Interviewer: The starting design is a nanobody against a putative DUF1687 domain-containing protein from Erysiphaceae, both numbered sequentially along the chain.

Target: MFRFHKTLDVITLFHKTNSSASRNVYNILKKASENASAASSGVSSSSDSSSFKKRDPFELEITEELPTRDQLRSILEYVREGPGIESVIINGAKNEDDAWKKMIANSDNLHRPLIVDWTRGRATSQTNESEILKMIGLQI

Nanobody: QVQLQESGGGLVQAGGSLRLSCVASGRISSNYQMVWFRQAPGKERKFVAAIYGSSTRYAESVKGRFTISRDNAKNTVHLQMNSLKPEDTAVYYCHSLNLKTLVAYWGKGTQVTVSS

The predicted pose of the binder on its target:
Amino acid sequence: MFRFHKTLDVITLFHKTNSSASRNVYNILKKASENASAASSGVSSSSDSSSFKKRDPFELEITEELPTRDQLRSILEYVREGPGIESVIINGAKNEDDAWKKMIANSDNLHRPLIVDWTRGRATSQTNESEILKMIGLQI
Amino acid sequence: QVQLQESGGGLVQAGGSLRLSCVASGRISSNYQMVWFRQAPGKERKFVAAIYGSSTRYAESVKGRFTISRDNAKNTVHLQMNSLKPEDTAVYYCHSLNLKTLVAYWGKGTQVTVSS
Repeated sequence: MFRFHKTLDVITLFHKTNSSASRNVYNILKKASENASAASSGVSSSSDSSSFKKRDPFELEITEELPTRDQLRSILEYVREGPGIESVIINGAKNEDDAWKKMIANSDNLHRPLIVDWTRGRATSQTNESEILKMIGLQI
Repeated sequence: QVQLQESGGGLVQAGGSLRLSCVASGRISSNYQMVWFRQAPGKERKFVAAIYGSSTRYAESVKGRFTISRDNAKNTVHLQMNSLKPEDTAVYYCHSLNLKTLVAYWGKGTQVTVSS
């Protein structure tokens, strides 16, 4: 597998193909990526430009693979929900080590869809379009 | 493994300057993006600046005032902060991201306080 990163921004969707919620999130992110790329080309209407200039192009990575242990650590640090933060990402998790153990024991313990903006250090398992766009720095 | 240590924070008057440093104790290759984030009390962590190779990017709120730079010989990233404002008060975090593997590391942060 060979990856080129032509931008500074990378967003990963930890996807579950057989989930309608996950497919909807995929479509939201794909549209957001296409819109960001179109805006960067300089071909746009100037009438309503201030909210559309907040987001540089990003690479959208779609994967059904589990995060690595180091990725999981970063994801848990990105999600700032207070005590019990690990259970938001990994079902039943009580701490980082427990989250890792539970995830590798049963991959369904990973809450998917899970969106991670590695460059901005943000993550969410939200499926609401408004919340997703807010997290990745877009405005509707 | 990469371990990151920030330094250079402190108390400074509005309009003043500070220079933050982030020293990496592991190998940092050309595939690593280095990022400064900041977090004000009670607020979410926010992007400040990033550097990858010769490419840089800045949050709009710091453009023209802050400069990110990299000293490959010393395995160090700097954030030069000029014309500081009270709203720049935050803990500043150094972050490294390998853009091929998406493995990331965080420093422990350094406090910057800008008094009026």

How does it sit?

Designer: It uses CDR2, CDR3 and the framework. In CDR3, L97 and L102 rest on the target's W118, and H95 hydrogen-bonds to the target's Y78. Framework F37 and W106 lie against helical residues, while R57 in CDR2 pairs with target D9 and D56. All structures and changes in binding here are computed, not measured.

Interviewer: What happens with Q33L in CDR1 and R57Y in CDR2?

Designer: Predicted binding is reduced. Q33 only grazes target L8 and T119, but R57 forms salt bridges that a neutral tyrosine cannot. The variant has no reliable pose, so neither substitution can be singled out.

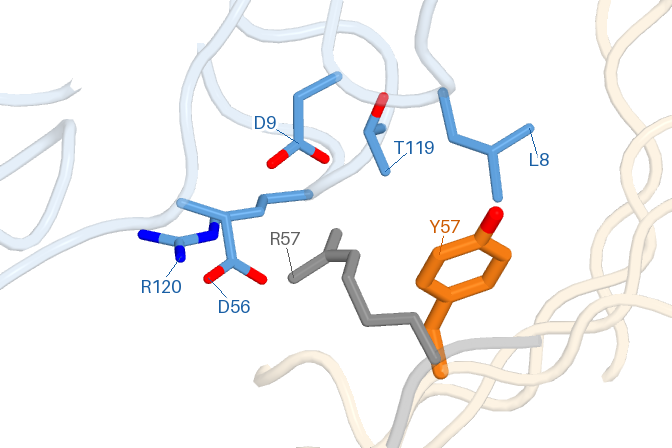
R57Y near target D9, D56 and R120, with the old side chain gray, the new one orange and target residues blue. Dashes in these pictures mark polar contacts in a single prediction; a bond that most other predictions lack is treated as absent in the text.

Interviewer: And Q33T alone?

Designer: That is favored by the calculation and becomes the parent sequence, the design that later steps build on. The shorter threonine brushes target L8 and T119 just as glutamine does, and the binder's F37 loses contact with target T119. These contacts don't explain the gain.

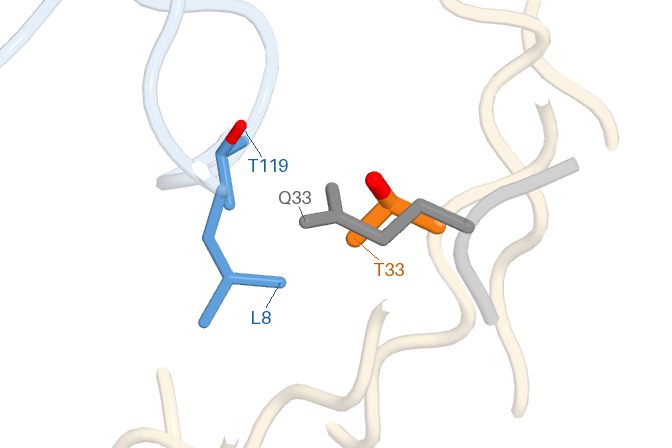
Q33T beside target L8 and T119.

Interviewer: How about Y52R and R57Y in CDR2, with V103E in CDR3?

Designer: The result is a much poorer predicted binder, with no dependable placement. In the parent, Y52 lies against target K6 and L8, R57 pairs with target D56, and V103 touches target D70. Arginine near a lysine and glutamate near an aspartate could both bring repulsion.

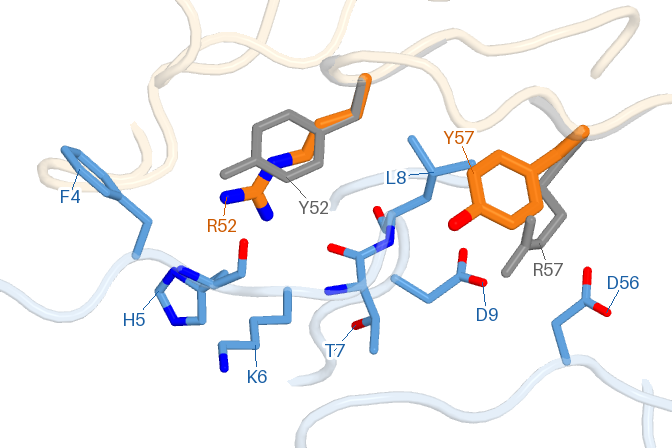
Y52R and R57Y, overlaid on the parent pose, near target K6, L8 and D56.

Interviewer: What do S55W, R57N and H95V do?

Designer: By the model, this variant is far less likely to bind. Tryptophan adds bulk where S55 meets target L8, asparagine gives up the salt bridge to target D56, and valine cannot hydrogen-bond to target Y78. With no trustworthy pose, any of these could be responsible.

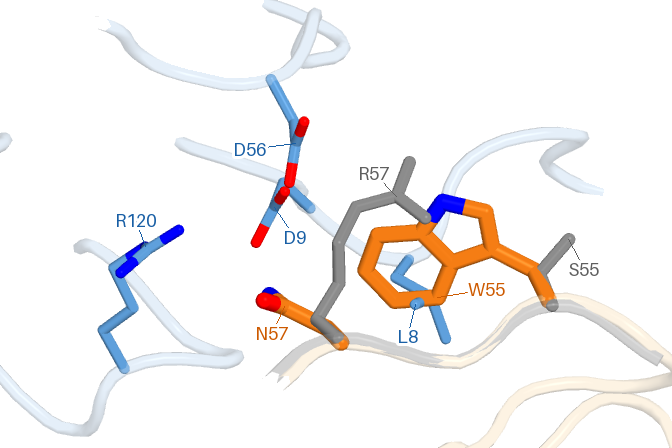
R57N and S55W, overlaid on the parent pose, near target L8, D56 and R120.

Interviewer: Suppose the substitutions are S55G, H95F and L102E.

Designer: They are strongly disfavored by the calculation, which finds no settled arrangement. Glycine removes the side chain next to target L8, and phenylalanine lacks histidine's hydrogen-bonding nitrogens. Glutamate would put a charge where L102 nestles against target V10 and W118, probably a costly exchange.

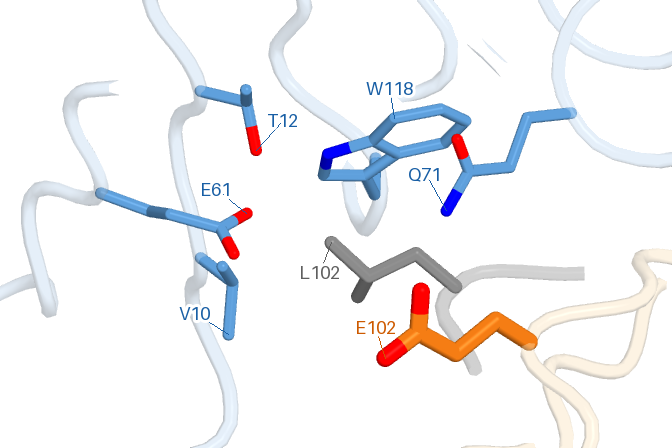
L102E, overlaid on the parent pose, near target V10, E61 and W118.

Interviewer: What about H95D with L102F, both in CDR3?

Designer: Predicted binding is greatly reduced, and the pose is uncertain. Phenylalanine keeps position 102 hydrophobic but may be too bulky beside target V10 and W118. Aspartate is shorter than histidine and may not reach target Y78. Their effects can't be separated.

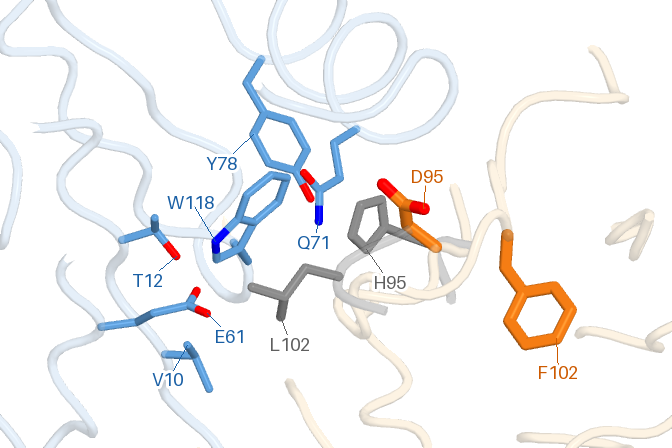
L102F and H95D, overlaid on the parent pose, near target V10, Y78 and W118.

Interviewer: How does R57Y fare alongside L99A in CDR3?

Designer: This variant is much less likely to bind, by the model, and cannot be placed reliably. Alanine trims a leucine that only skims target H5, T7 and V10, while tyrosine removes the charge paired with target D56. R57Y recurs among disfavored variants, though always in company.

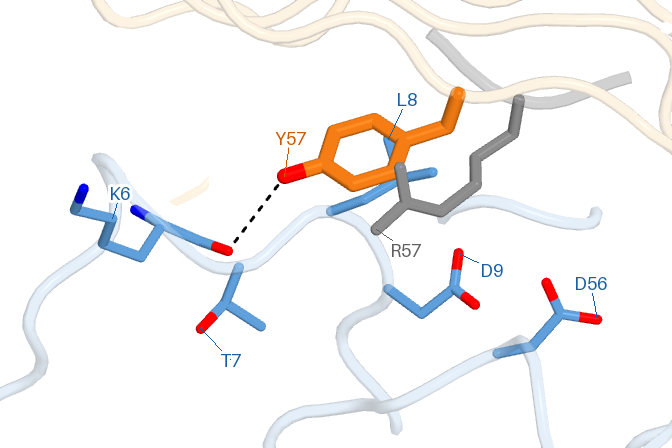
R57Y near target L8, D9 and D56.

Interviewer: And L97M with T101H, in CDR3?

Designer: The calculation strongly disfavors them. L97 sits against target W118, and T101 hydrogen-bonds through its backbone to target Q71. Flexible methionine or bulky histidine might unsettle the loop, but there is no credible pose to check that against.

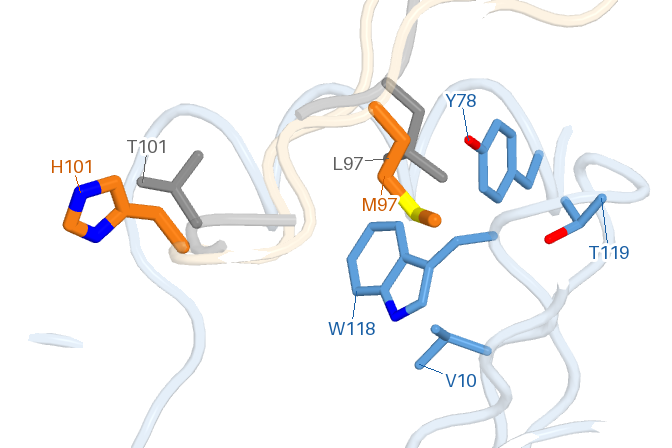
L97M and T101H near target V10, Y78 and W118.

Interviewer: What comes of R57D and V103N?

Designer: Predicted binding is improved, and both enter the parent sequence. Reversing the charge at 57 trades the salt bridge with target D56 for one with target R120, although D56 is now a like-charged neighbor. N103 keeps valine's contact with target D70 and adds a hydrogen bond to target T68. Either new polar interaction could account for the gain.

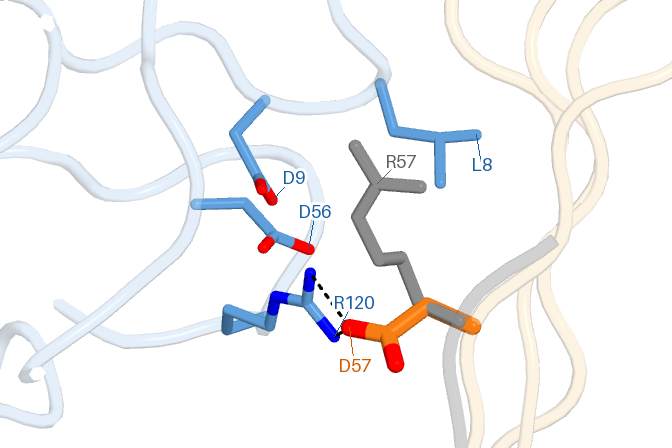
R57D among target L8, D9, D56 and R120.

Interviewer: What is the effect of I51F in CDR2 and L97F in CDR3?

Designer: They make a far poorer predicted binder, without a convincing pose. I51 scarcely reaches target L8, while L97 leans on target W118. Both become larger, rigid rings, so crowding at the interface or within the nanobody is plausible.

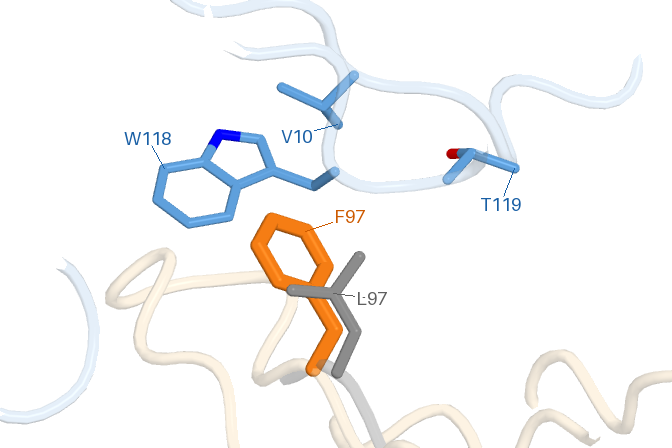
L97F near target V10, W118 and T119.

Interviewer: And H95L with N103Y?

Designer: Predicted binding is sharply reduced, and no placement is dependable. Leucine cannot keep the hydrogen bond to target Y78, and tyrosine is probably too long to copy asparagine's bond to target T68. Every replacement of H95 so far is disfavored, but none comes alone.

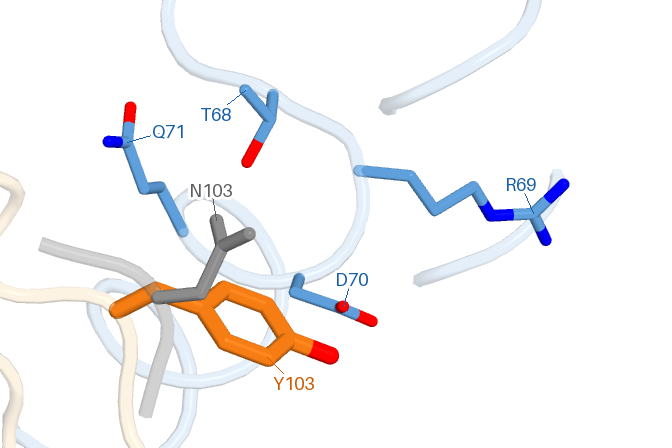
N103Y, overlaid on the parent pose, near target T68, D70 and Q71.

Interviewer: Take S29D in CDR1, with L99A and K100G in CDR3.

Designer: This is a better predicted binder, and all three carry forward. Position 29 makes no lasting contact before or after. A99 gains a backbone hydrogen bond to target H5, and G100 brushes target F2, R3 and H5, where lysine had no steady partner.

Elsewhere, the binder's N31 meets target F4, its A50 meets target L8, and its Y52 hydrogen-bonds to the backbone of target H5. Smaller side chains may let the target's N-terminal loop approach. L99A also appears in a disfavored pair earlier, so context matters.

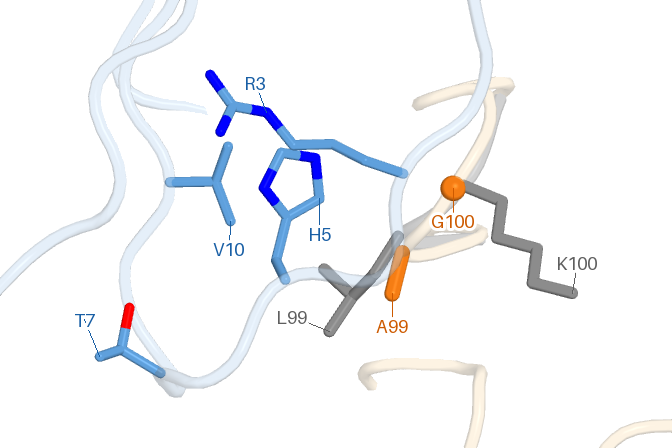
L99A and K100G near target R3, H5, T7 and V10.

Interviewer: What if the step is Y52K, A99E and G100E?

Designer: It is disfavored by the calculation. Y52 lies along target H5, T7 and L8, whereas lysine only grazes the latter two. Positions 52 and 99 lose their hydrogen bonds to target H5, and E100 finds no steady partner. Contacts with target F2 and F4 also go, suggesting that these long, charged side chains hold the loop poorly.

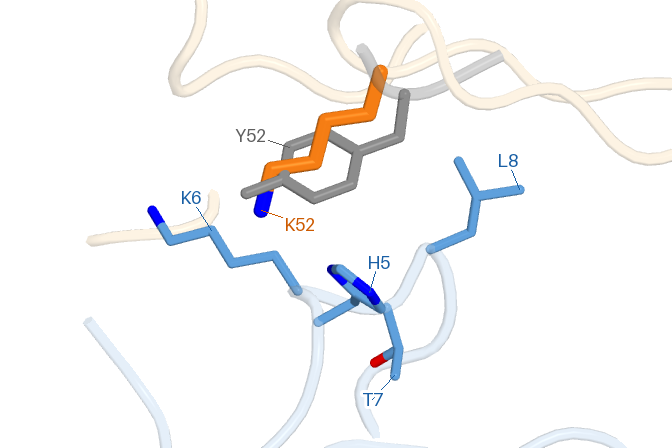
Y52K beside target H5, T7 and L8.

Interviewer: And Y52N by itself?

Designer: The model makes it far less likely to bind. Asparagine only skims target T7 and L8, losing tyrosine's packing and its hydrogen bond to target H5. The binder's A99 also loses its bond to H5, and its N31 and T101 let go of target F4 and F2. This isolates position 52, and suggests that the tyrosine holds the loop in place for other residues.

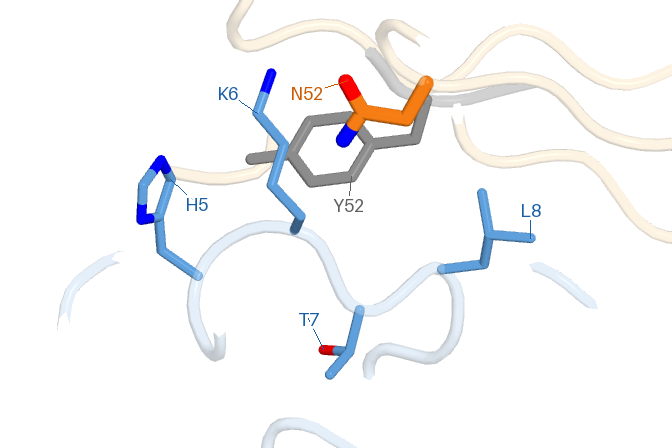
Y52N beside target H5, T7 and L8.

Interviewer: How about Y52Q, N103Y and Y105L?

Designer: Predicted binding is greatly reduced, with no reliable pose. Glutamine lacks the ring that lies along target H5, T7 and L8. In CDR3, the substitutions replace the asparagine bonded to target T68 and the tyrosine resting on target D70. Losing Y52 might be enough, judging from the previous step.

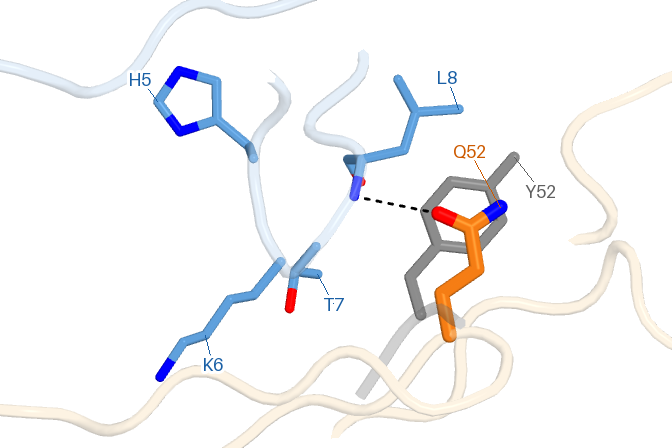
Y52Q beside target H5, T7 and L8.

Interviewer: What happens with A99T, G100Y and Y105R, all in CDR3?

Designer: They give a poorer predicted binder. R105 turns a packing contact with target D70 into a salt bridge. However, T99 and Y100 now touch target K6 instead of H5, and the binder's Y52 loses its hydrogen bond to H5. Contacts with target F2 and F4 vanish too. Added bulk at 99 and 100 probably displaces the loop, costing more than the salt bridge returns.

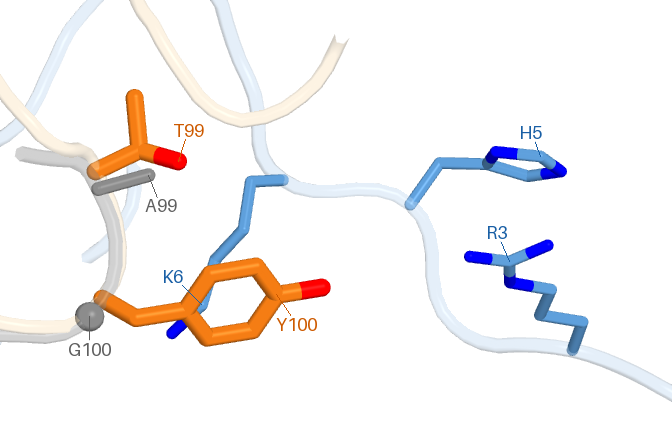
G100Y and A99T near target R3, H5 and K6.

Interviewer: And D57Q alone?

Designer: By the model, it is less likely to bind. Glutamine removes the like-charge pairing with target D56, hydrogen-bonds to target D56 and R120, and touches target L8. But the salt bridge to R120 is gone, as are the binder's N31 contact with target F4 and its L102 backbone bond to target Q71. The charge pair seems worth more than neutral hydrogen bonds here.

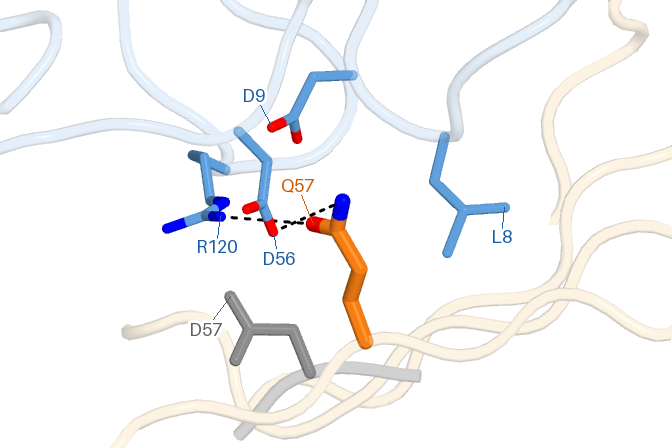
D57Q among target L8, D56 and R120.

Interviewer: What about S55L in CDR2 with L97I in CDR3?

Designer: The pair is favored by the calculation and is kept. Leucine extends serine's contact with target L8 to T7, and isoleucine stays against target W118. The binder's A104 now meets W118 too, and its N103 regains target D70, though its T101 loses target F2. Medium aliphatic side chains may fill these spaces well, but the credit can't be divided.

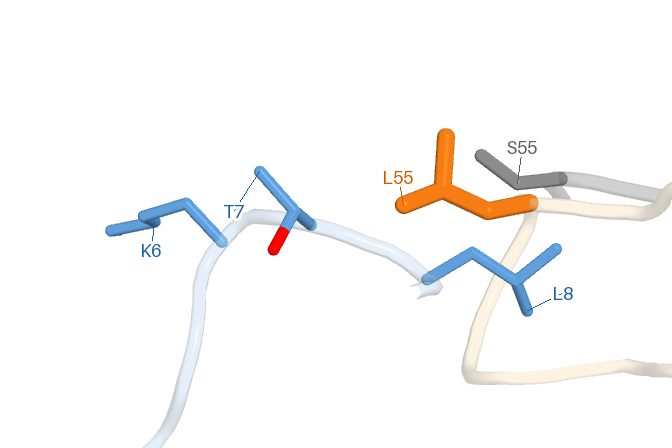
S55L beside target K6, T7 and L8.

Interviewer: Which design comes out best overall?

Designer: That one, carrying S29D, Q33T, S55L, R57D, L97I, L99A, K100G and V103N. It is a far better predicted binder than the start, with a confidently modelled interface.

Final sequence: QVQLQESGGGLVQAGGSLRLSCVASGRIDSNYTMVWFRQAPGKERKFVAAIYGSLTDYAESVKGRFTISRDNAKNTVHLQMNSLKPEDTAVYYCHSINAGTLNAYWGKGTQVTVSS

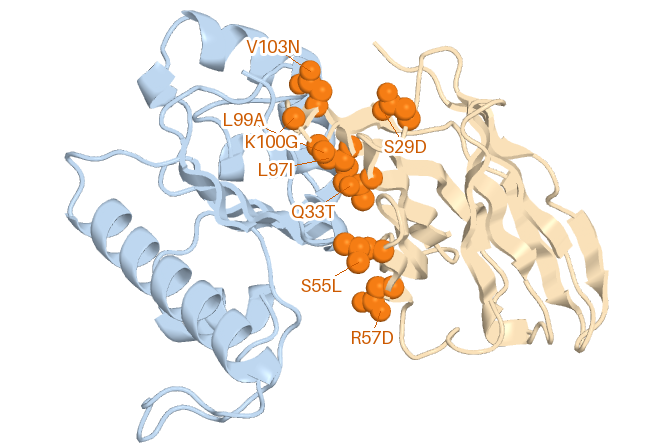
The whole final complex, with the target pale blue, the binder pale orange and side chains that differ from the start as orange spheres.

Interviewer: So what does this target want from a binder?

Designer: The predictions favor a close hold on its N-terminal loop, from F4 to L8. That means tyrosine at binder position 52, the best-supported requirement, with small residues at 99 and 100 and leucine at 55. At 57, they prefer aspartate facing target R120 over neutral glutamine.

Around target W118 and V10, they favor branched aliphatic side chains, the binder's I97 and L102. Polar contacts complete the interface: binder H95 with target Y78, N103 with target T68, and Y105 with target D70. Framework F37, F47 and W106 supply aromatic packing, and R45 pairs with target E77.

The predictions argue most directly against replacing Y52. They also disfavor bulk or charge at 99 and 100, tyrosine at 57 or 103, phenylalanine at 97 or 102, and loss of H95, though those warnings rest on combined substitutions.